Client: The target is a bacterial MoaD/ThiS family protein: MDVDVTLYPPLRHNRFSRATVSLKEPATIDTLLEHLVINQHEVGSVYVNGEYGVFSQSLANGDRVTLLPLIGGG

The starting antibody Fv is: VH: EVQLVESGGGLVQPGGSLRLSCAASGFSINDKSMSWVRQAPGKGLEWVSLITRTGGNTYYADSVKGRFTISRDNSKNTLYLQMNSLRAEDTAVYYCARKGVTDSLGALAVWGQGTLVTVSS VL: DIQMTQSPSSLSASVGDRVTITCQASQDIYDLLNWYQQKPGKAPKLLIYDADKLQTGVPSRFSGSGSGTDFTFTISSLQPEDIATYYCQQVFTIPRTFGQGTKVEIK

Predicted starting complex, target first:
Amino acid sequence: MDVDVTLYPPLRHNRFSRATVSLKEPATIDTLLEHLVINQHEVGSVYVNGEYGVFSQSLANGDRVTLLPLIGGG
Amino acid sequence: EVQLVESGGGLVQPGGSLRLSCAASGFSINDKSMSWVRQAPGKGLEWVSLITRTGGNTYYADSVKGRFTISRDNSKNTLYLQMNSLRAEDTAVYYCARKGVTDSLGALAVWGQGTLVTVSS
Amino acid sequence: DIQMTQSPSSLSASVGDRVTITCQASQDIYDLLNWYQQKPGKAPKLLIYDADKLQTGVPSRFSGSGSGTDFTFTISSLQPEDIATYYCQQVFTIPRTFGQGTKVEIK
């Protein structure tokens, strides 16, 4: 499946701002994070097709995924 | 036609309980994150709660955490807000809302008409 | 929690005036800010999403701009039907906090 991924700073550093990412089915947000080498604790919010989502959420071909950083980590 | 209709508001004493319903039509609530937003009389909007699509993870404002429970029944296409231990400051019009069909992050384009909850002795 | 501060709390303007409302976030929310209009006795209506994108069916006199912490909502030529309270909302993280609102009146 292909998903359209948007990364916000600092997650996009040395990666990309927006790209199509190919994943083997079945895939979840966790699968995507593993593929992108992003640690789950770096992510504060996940959106799939503009809806607030969770890491275990299943992905489908053509999904739009936005990953937002965890800010205020103190 | 996409529509949300809230019901179950009314007058309740402090410490009481009330369950709000939000009947959805024209779409399946199973495919959407659903939200409750409230507005005290003469005051601004306050986000109350969100339930994610599928799987049903729930989130709450600190002011209601532990007292309110958001849920849904996908077979009835209905969103609920169970409100326990009600306080005077919970007096508000309660709206259910969902994201529109646009390419937006969490933008609430579909709203119900609201239902009034009054918490008074 | 991210606090959202709107300015001004209220304003009066004449038909045809340019109206500007600002919204300030207590921390960086990138472009993840929406604007709503609420007319008396009605549910809120989405006008602007992602800081600067116009919702379908919304007149082009409404616009938004900004990123980071400072955001601006503009009505280029105020109309009588624009009497309402306007709210910003951040959607960067939970809780999805709103600004306190800006009441716009015709004078």
């Amino acid at each position: 499946m292909d998903v359209d991924v948007t990364l916000y700073p600092p997650l996009r550093h040395n990666r990309f701002s927006r790209a199509t990412v190919s994943l083997k089915e079945p895939a979840t947000i966790d699968t995507l994070l593993e593929h992108l080498v992003i640690n789950q604790h770096e992510v504060g919010s996940v959106y799939v097709n503009g809806e607030y989502g969770v890491f275990s959420q299943s992905l489908a071909n053509g999904d739009r995924v936005t990953l937002l950083p965890l800010i205020g980590g103190g | 036609e996409v529509q949300l209709v809230e019901s179950g508001g009314g007058l309740v004493q402090p410490g009481g309980s009330l369950r709000l319903s939000c009947a959805a039509s024209g779409f399946s609530i199973n495919d959407k994150s659903m939200s409750w937003v409230r507005q005290a009389p003469g005051k601004g909007l306050e986000w109350v709660s969100l339930i994610t699509r599928t799987g049903g993870n729930t989130y709450y404002a600190d002011s209601v955490k532990g007292r309110f429970t958001i849920s849904r029944d996908n077979s009835k296409n209905t969103l609920y807000l169970q409100m326990n231990s009600l306080r005077a400051e919970d007096t508000a019009v309660y709206y259910c809302a969902r994201k529109g069909v646009t390419d937006s992050l969490g933008a609430l384009a579909v709203w119900g008409q609201g239902t009034l909850v009054t918490v008074s002795s | 929690d991210i606090q959202m501060t709107q300015s001004p709390s209220s304003l009066s303007a004449s038909v045809g005036d340019r109206v500007t409302i600002t919204c300030q976030a207590s921390q960086d929310i990138y472009d993840l800010l929406n604007w709503y209009q609420q007319k008396p006795g009605k549910a809120p209506k989405l006008l602007i999403y992602d800081a600067d994108k116009l919702q379908t069916g919304v007149p082009s006199r409404f616009s938004g701009s900004g990123s980071g912490t400072d955001f601006t909502f503009t009505i280029s030529s105020l109309q009588p039907e624009d009497i309402a309270t306007y709210y910003c909302q951040q959607v960067f993280t939970i809780p999805r906090t709103f600004g306190q609102g800006t009441k716009v009146e015709i004078k």

Consultant: Every structure and outcome here comes from computational prediction of the binding interface, rather than from measurement.

Client: Numbering each chain sequentially, the first trial combines VH Leu50Met and Lys99Gly. Which binds more tightly, variant or parent sequence?

Consultant: The parent, by a wide predicted margin. Its Leu50 rests against target Tyr52, and Lys99 against Gly50 and Glu51. The variant has no reliable pose. Losing a lysine beside an acidic residue could be costly, but either mutation may be responsible.

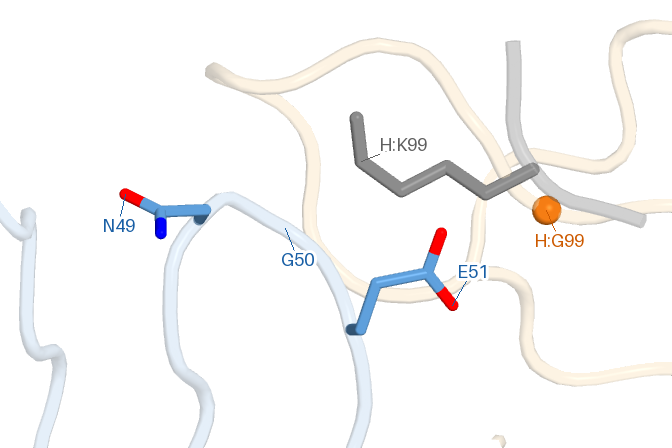
VH Lys99Gly near target Asn49, Gly50 and Glu51, with the old side chain gray, the new orange and the target blue. Each close-up shows one of several predicted models, with close polar atoms joined by dashes; only those that persist from model to model count as bonds in the text.

Client: Can VH Leu105Asp be regarded as beneficial?

Consultant: No, it is predicted to be very detrimental. Leu105 lies against target Tyr47 and Thr66, whereas aspartate yields no dependable pose. Burying a charge on that patch is probably unfavorable.

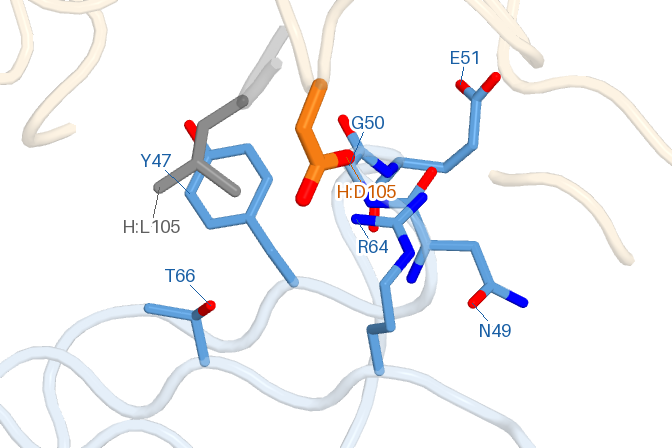
VH Leu105Asp, overlaid on the parent pose, near target Tyr47, Arg64 and Thr66.

Client: What happens to binding with VH Thr54Val?

Consultant: It likely goes up. Threonine has no consistent contact, while valine, with a methyl replacing the hydroxyl, meets target Gln57. VH Leu105 also reaches target Leu68, and VL Thr93 reaches Ile71. The added packing seems to outweigh losses that include VH Lys32's salt bridge to target Glu51. This becomes the parent sequence.

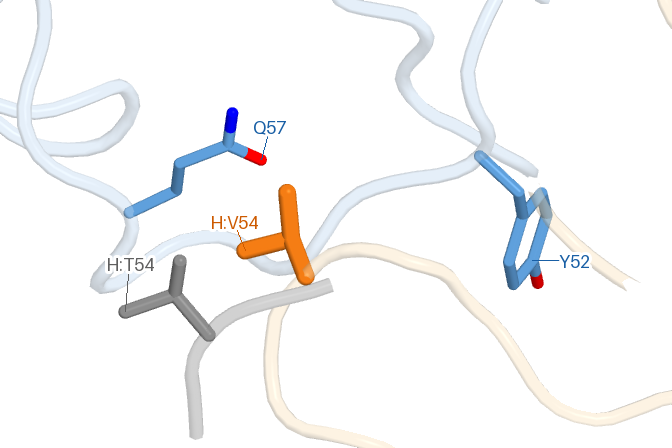
VH Thr54Val near target Tyr52 and Gln57.

Client: Would you expect VH Ser33Gly to loosen the hold?

Consultant: Yes, the modelled hold loosens. Serine hydrogen-bonds to target Glu51 through both backbone and side chain; glycine keeps only the backbone bond. Packing on target Leu68 and Ile71 also thins, and new backbone bonds elsewhere apparently fail to compensate.

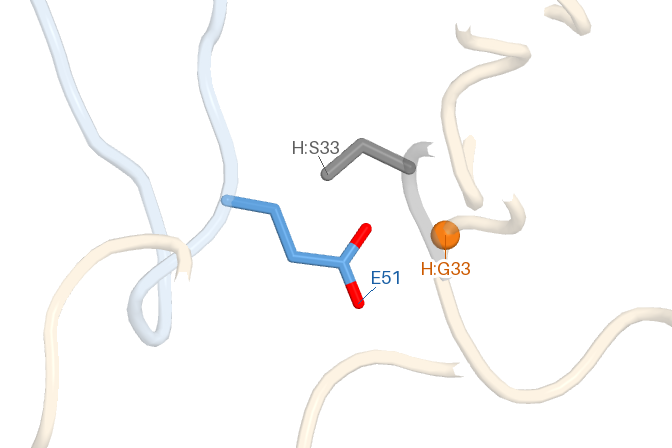
VH Ser33Gly beside target Glu51.

Client: Which binds more tightly, VH Val54Ser or the parent?

Consultant: The parent, in the predictions. Serine loses valine's contact with target Gln57. Threonine also lacks it, suggesting that this position prefers a nonpolar side chain to a hydroxyl.

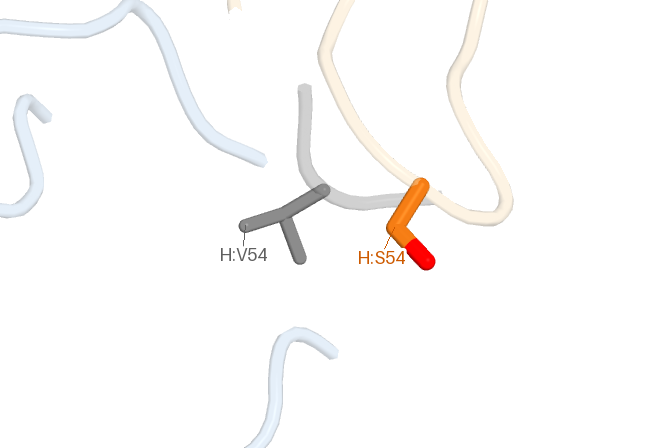
VH Val54Ser, with the parent overlaid on the new pose and no target residue close enough to draw.

Client: Does VH Lys32Gly help engage the target?

Consultant: No, it is computed to be detrimental. Both residues only graze target Glu51, so direct contacts explain little. VH Thr52 loses target Tyr52 and VH Leu105 loses Leu68, perhaps because glycine makes the loop more flexible.

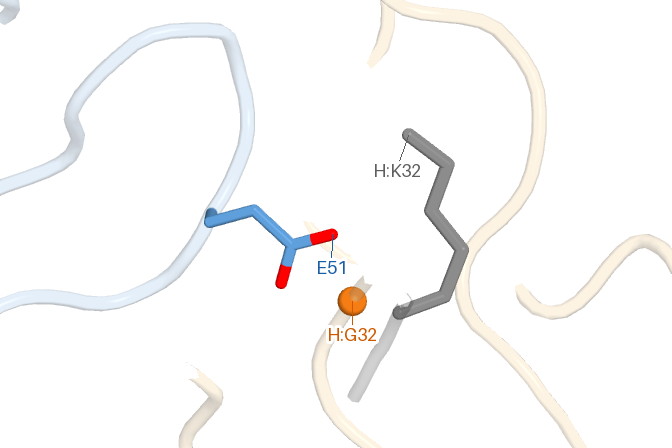
VH Lys32Gly near target Glu51.

Client: What do VH Arg53Lys and Val101Pro together do to binding?

Consultant: They likely raise it. Lysine keeps arginine's positive charge against target Glu51, and neither residue at 101 makes steady contact. At target Arg64, a backbone hydrogen bond from VH Thr102 replaces VH Asp103's salt bridge. Proline may stiffen the loop, though neither mutation is isolated. Both carry forward.

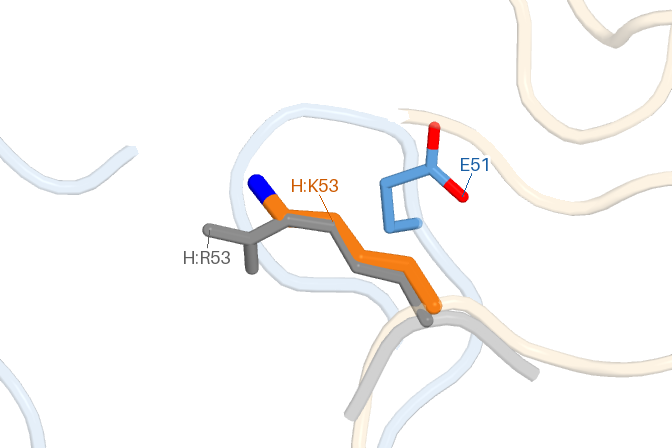
VH Arg53Lys beside target Glu51.

Client: Would VH Ser33Tyr, Lys99Gln and Thr102Gln loosen the hold?

Consultant: Yes, greatly, by prediction. The original residues hydrogen-bond to target Glu51, Gly50 and Arg64, respectively, and the variant finds no credible pose. Tyrosine may crowd serine's spot, but the causes cannot be separated.

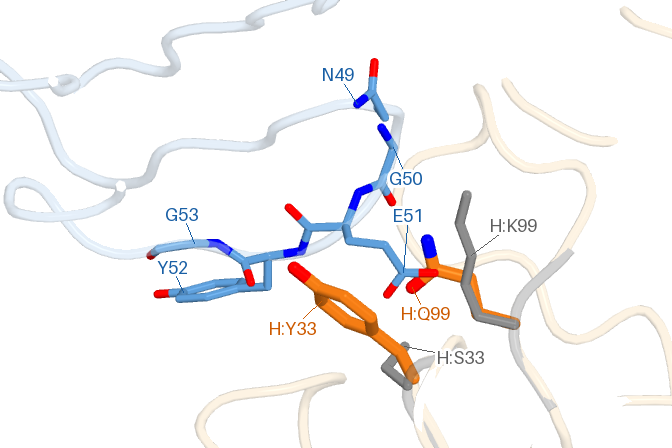
VH Ser33Tyr and Lys99Gln, overlaid on the parent pose, near target Gly50, Glu51 and Tyr52.

Client: How does VH Ser33Asn and Asn57Arg with VL Tyr30Lys compare with the parent?

Consultant: The parent is expected to bind far more tightly. Asn57 only brushes target Val54, but Ser33 holds Glu51, and Tyr30 covers Tyr8, Pro9 and Pro69 while hydrogen-bonding to Pro9's backbone. The variant's placement is unresolved. Aromatic rings suit prolines, so lysine is one plausible culprit.

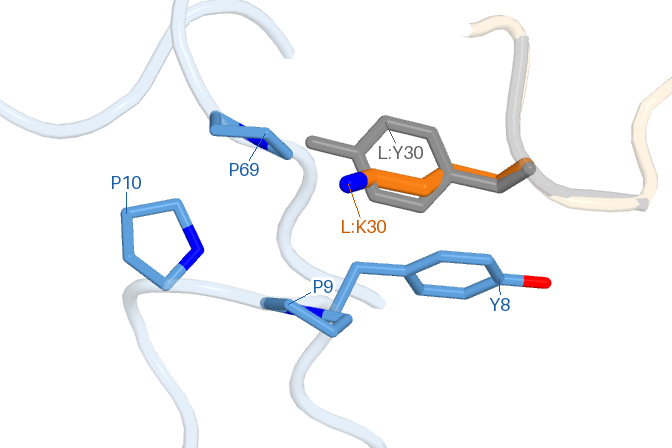
VL Tyr30Lys, overlaid on the parent pose, near target Tyr8, Pro9 and Pro69.

Client: Is VH Leu105Lys with VL Leu32Phe beneficial?

Consultant: No, the predicted harm is large. Leu105 covers target Tyr47, Thr66 and Leu68, while Leu32 touches Tyr8 and Leu68. No convincing pose emerges. Either the charge or the larger ring could disrupt this mostly nonpolar cluster.

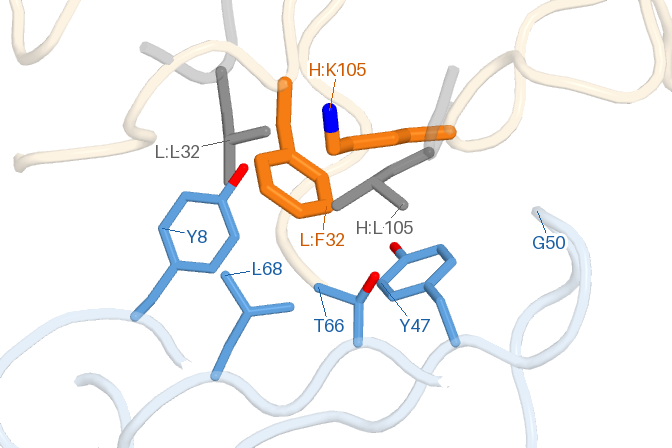
VH Leu105Lys and VL Leu32Phe near target Tyr8, Tyr47, Thr66 and Leu68.

Client: What happens with VH Ser28Gly, Asn57Arg and Thr102Ser?

Consultant: Binding likely rises. Arg57 reaches farther than asparagine, settling against target Val54 and hydrogen-bonding to Tyr52's backbone. Ser102 keeps the backbone bond to target Arg64, and position 28 stays out of steady contact. Arginine offers the most visible explanation, though it is not tested alone. All three join the parent sequence.

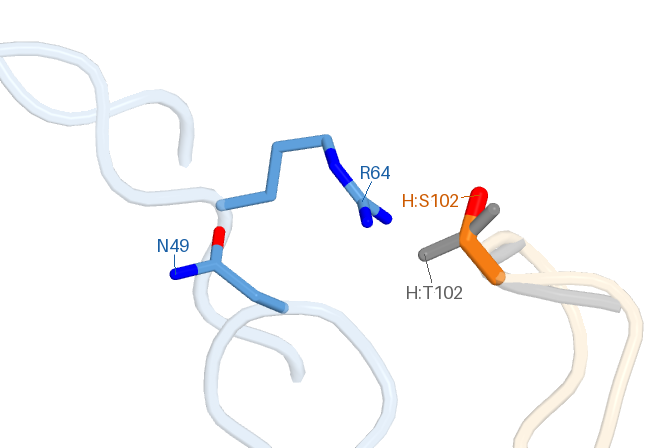
VH Thr102Ser near target Asn49 and Arg64.

Client: Would VL Lys53Thr weaken the grip?

Consultant: No, the computed grip is about the same. Neither residue consistently touches the target, so the parent keeps lysine.

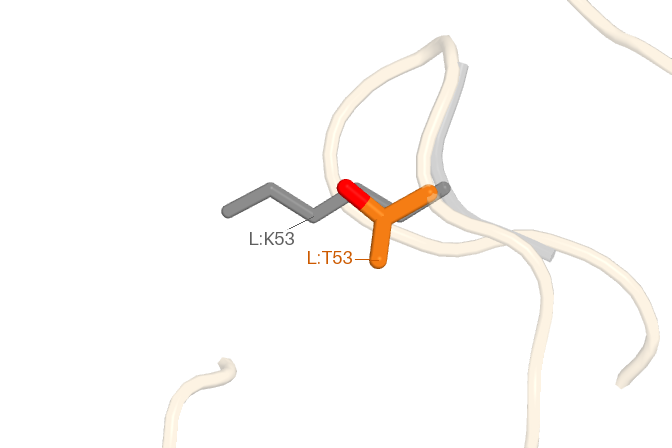
VL Lys53Thr, with no target residue close enough to draw.

Client: Between VL Phe92Tyr and the parent, which binds more tightly?

Consultant: The predictions favor the parent. Phenylalanine nestles against target Leu68, Pro69 and Ile71; tyrosine loses Pro69. Its hydroxyl probably fits this nonpolar surface poorly.

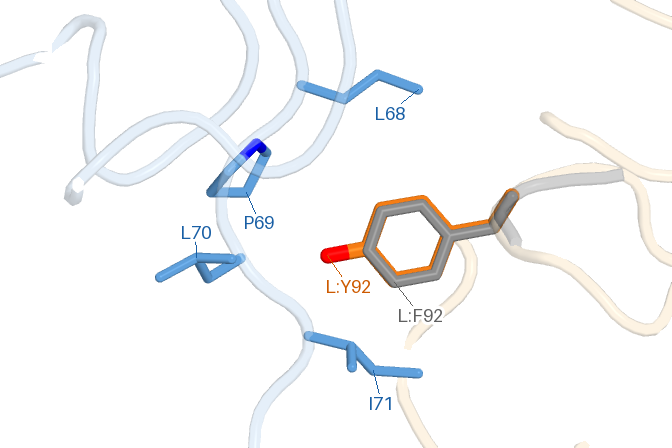
VL Phe92Tyr near target Leu68, Pro69 and Ile71.

Client: Are VH Asp31Asn and Ser102Tyr with VL Tyr30Leu an advantage?

Consultant: No, they are predicted to hurt considerably. Tyr102 lies against target Arg64 and hydrogen-bonds to it, but Asn31 loses a marginal contact with Glu51. Leu30 keeps target Tyr8 and Pro69 while losing both packing and the hydrogen bond at Pro9. That again suggests tyrosine matters at VL 30, without proving it.

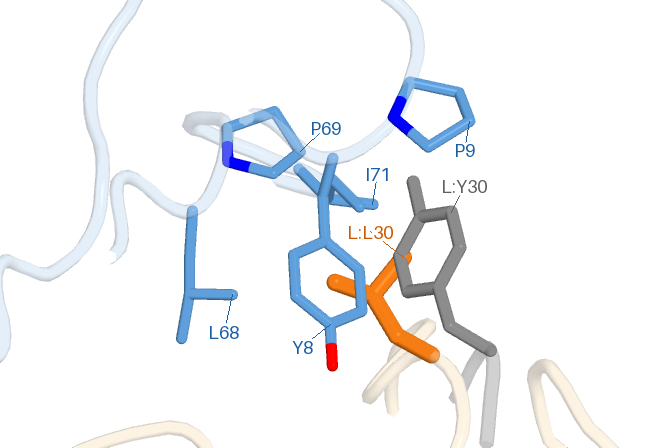
VL Tyr30Leu near target Tyr8, Pro9 and Pro69.

Client: Where does binding go with VH Asp31Glu and Ser33Gly plus VL Ile94Pro?

Consultant: It likely stays put. Glu31 still just skims target Glu51, Gly33 keeps only its backbone bond there, and Pro94 takes over isoleucine's contact with Tyr52. Ser33Gly alone is unfavorable in an earlier parent, and the contacts don't explain the difference. None carries forward.

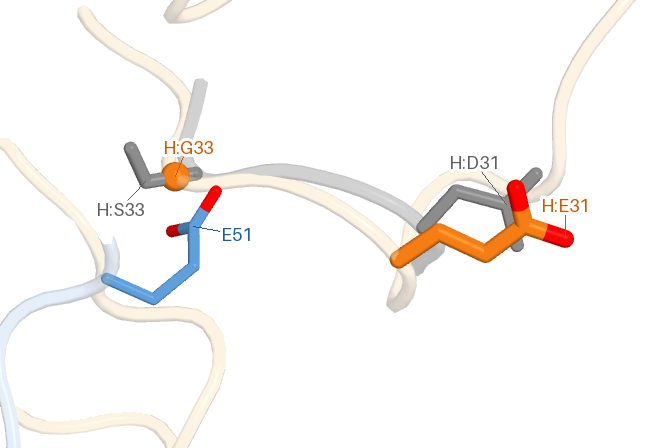
VH Asp31Glu and Ser33Gly near target Glu51.

Client: Would you expect VH Thr52Tyr to loosen the hold?

Consultant: Yes, the modelled loss is large. Tyrosine keeps threonine's contact with target Tyr52 and adds a hydrogen bond to Tyr47. However, VH Val54 leaves target Gln57, and VH Arg57 loses target Val54 and its bond to Tyr52's backbone, though it forms another to that residue. The bulky ring seems to displace its own loop.

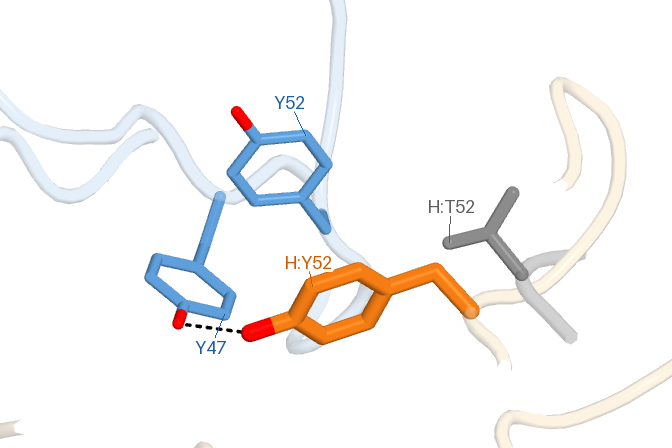
VH Thr52Tyr near target Tyr47 and Tyr52.

Client: And VH Leu105Asp with VL Asp31Tyr and Leu32Tyr, against the parent?

Consultant: The parent is predicted to bind much more tightly. The variant docks differently: Asp105 abandons leucine's patch for a salt bridge with target Arg64. Tyr31 trades a hydrogen bond to target Tyr8 for packing, and Tyr32 moves from Tyr8 and Leu68 to Arg64 and Thr66. Leu105Asp alone is also unfavorable, so it may be enough to explain this.

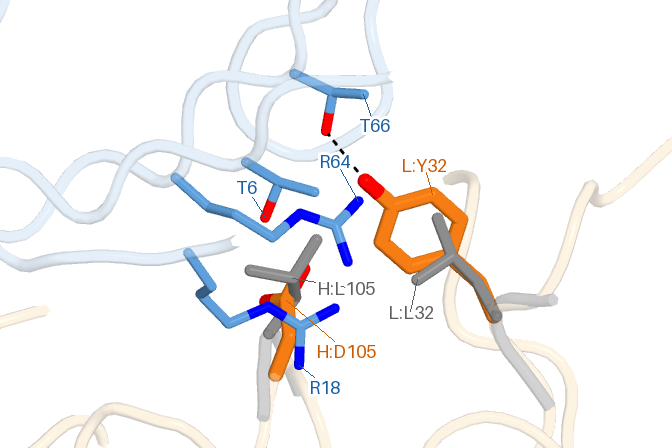
VH Leu105Asp and VL Leu32Tyr near target Arg18, Arg64 and Thr66, with the parent overlaid on the new pose.

Client: Which design is best overall?

Consultant: The one carrying VH Ser28Gly, Arg53Lys, Thr54Val, Asn57Arg, Val101Pro and Thr102Ser. It is predicted to bind far better than the start, with moderate confidence in the interface.

Its sequence is: VH: EVQLVESGGGLVQPGGSLRLSCAASGFGINDKSMSWVRQAPGKGLEWVSLITKVGGRTYYADSVKGRFTISRDNSKNTLYLQMNSLRAEDTAVYYCARKGPSDSLGALAVWGQGTLVTVSS VL: DIQMTQSPSSLSASVGDRVTITCQASQDIYDLLNWYQQKPGKAPKLLIYDADKLQTGVPSRFSGSGSGTDFTFTISSLQPEDIATYYCQQVFTIPRTFGQGTKVEIK

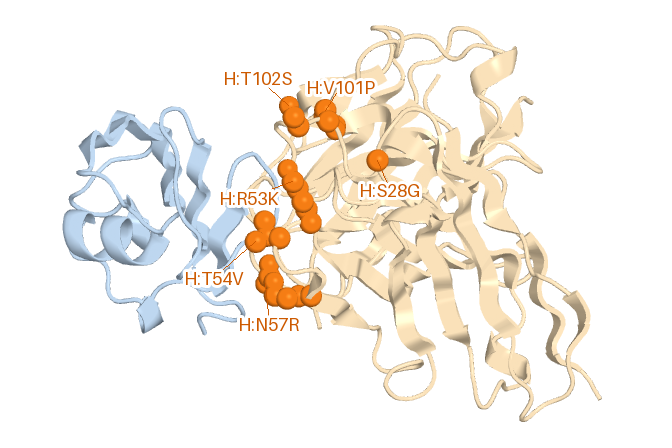
The final complex, with the target pale blue, the binder pale orange and changed side chains as orange spheres.

Client: What does this target want from a binder?

Consultant: The predictions favor nonpolar cover over target Tyr47, Leu68, Pro69 and Ile71, supplied by VH Leu105 and VL Leu32 and Phe92, with VL Tyr30 against Tyr8 and Pro9. Around target Gly50 and Glu51, they favor hydrogen-bond donors and positive charge, as in VH Ser33, Lys53 and Lys99. Near target Tyr52, Val54 and Gln57, they favor compact VH Thr52, nonpolar Val54 and long Arg57. Support is firmest for positions mutated singly.

They disfavor charge at VH 105, bulk at VH 52, glycine at VH 32, and hydroxyls at VH 54 or VL 92. A new polar bond is not expected to pay when it costs the surrounding packing.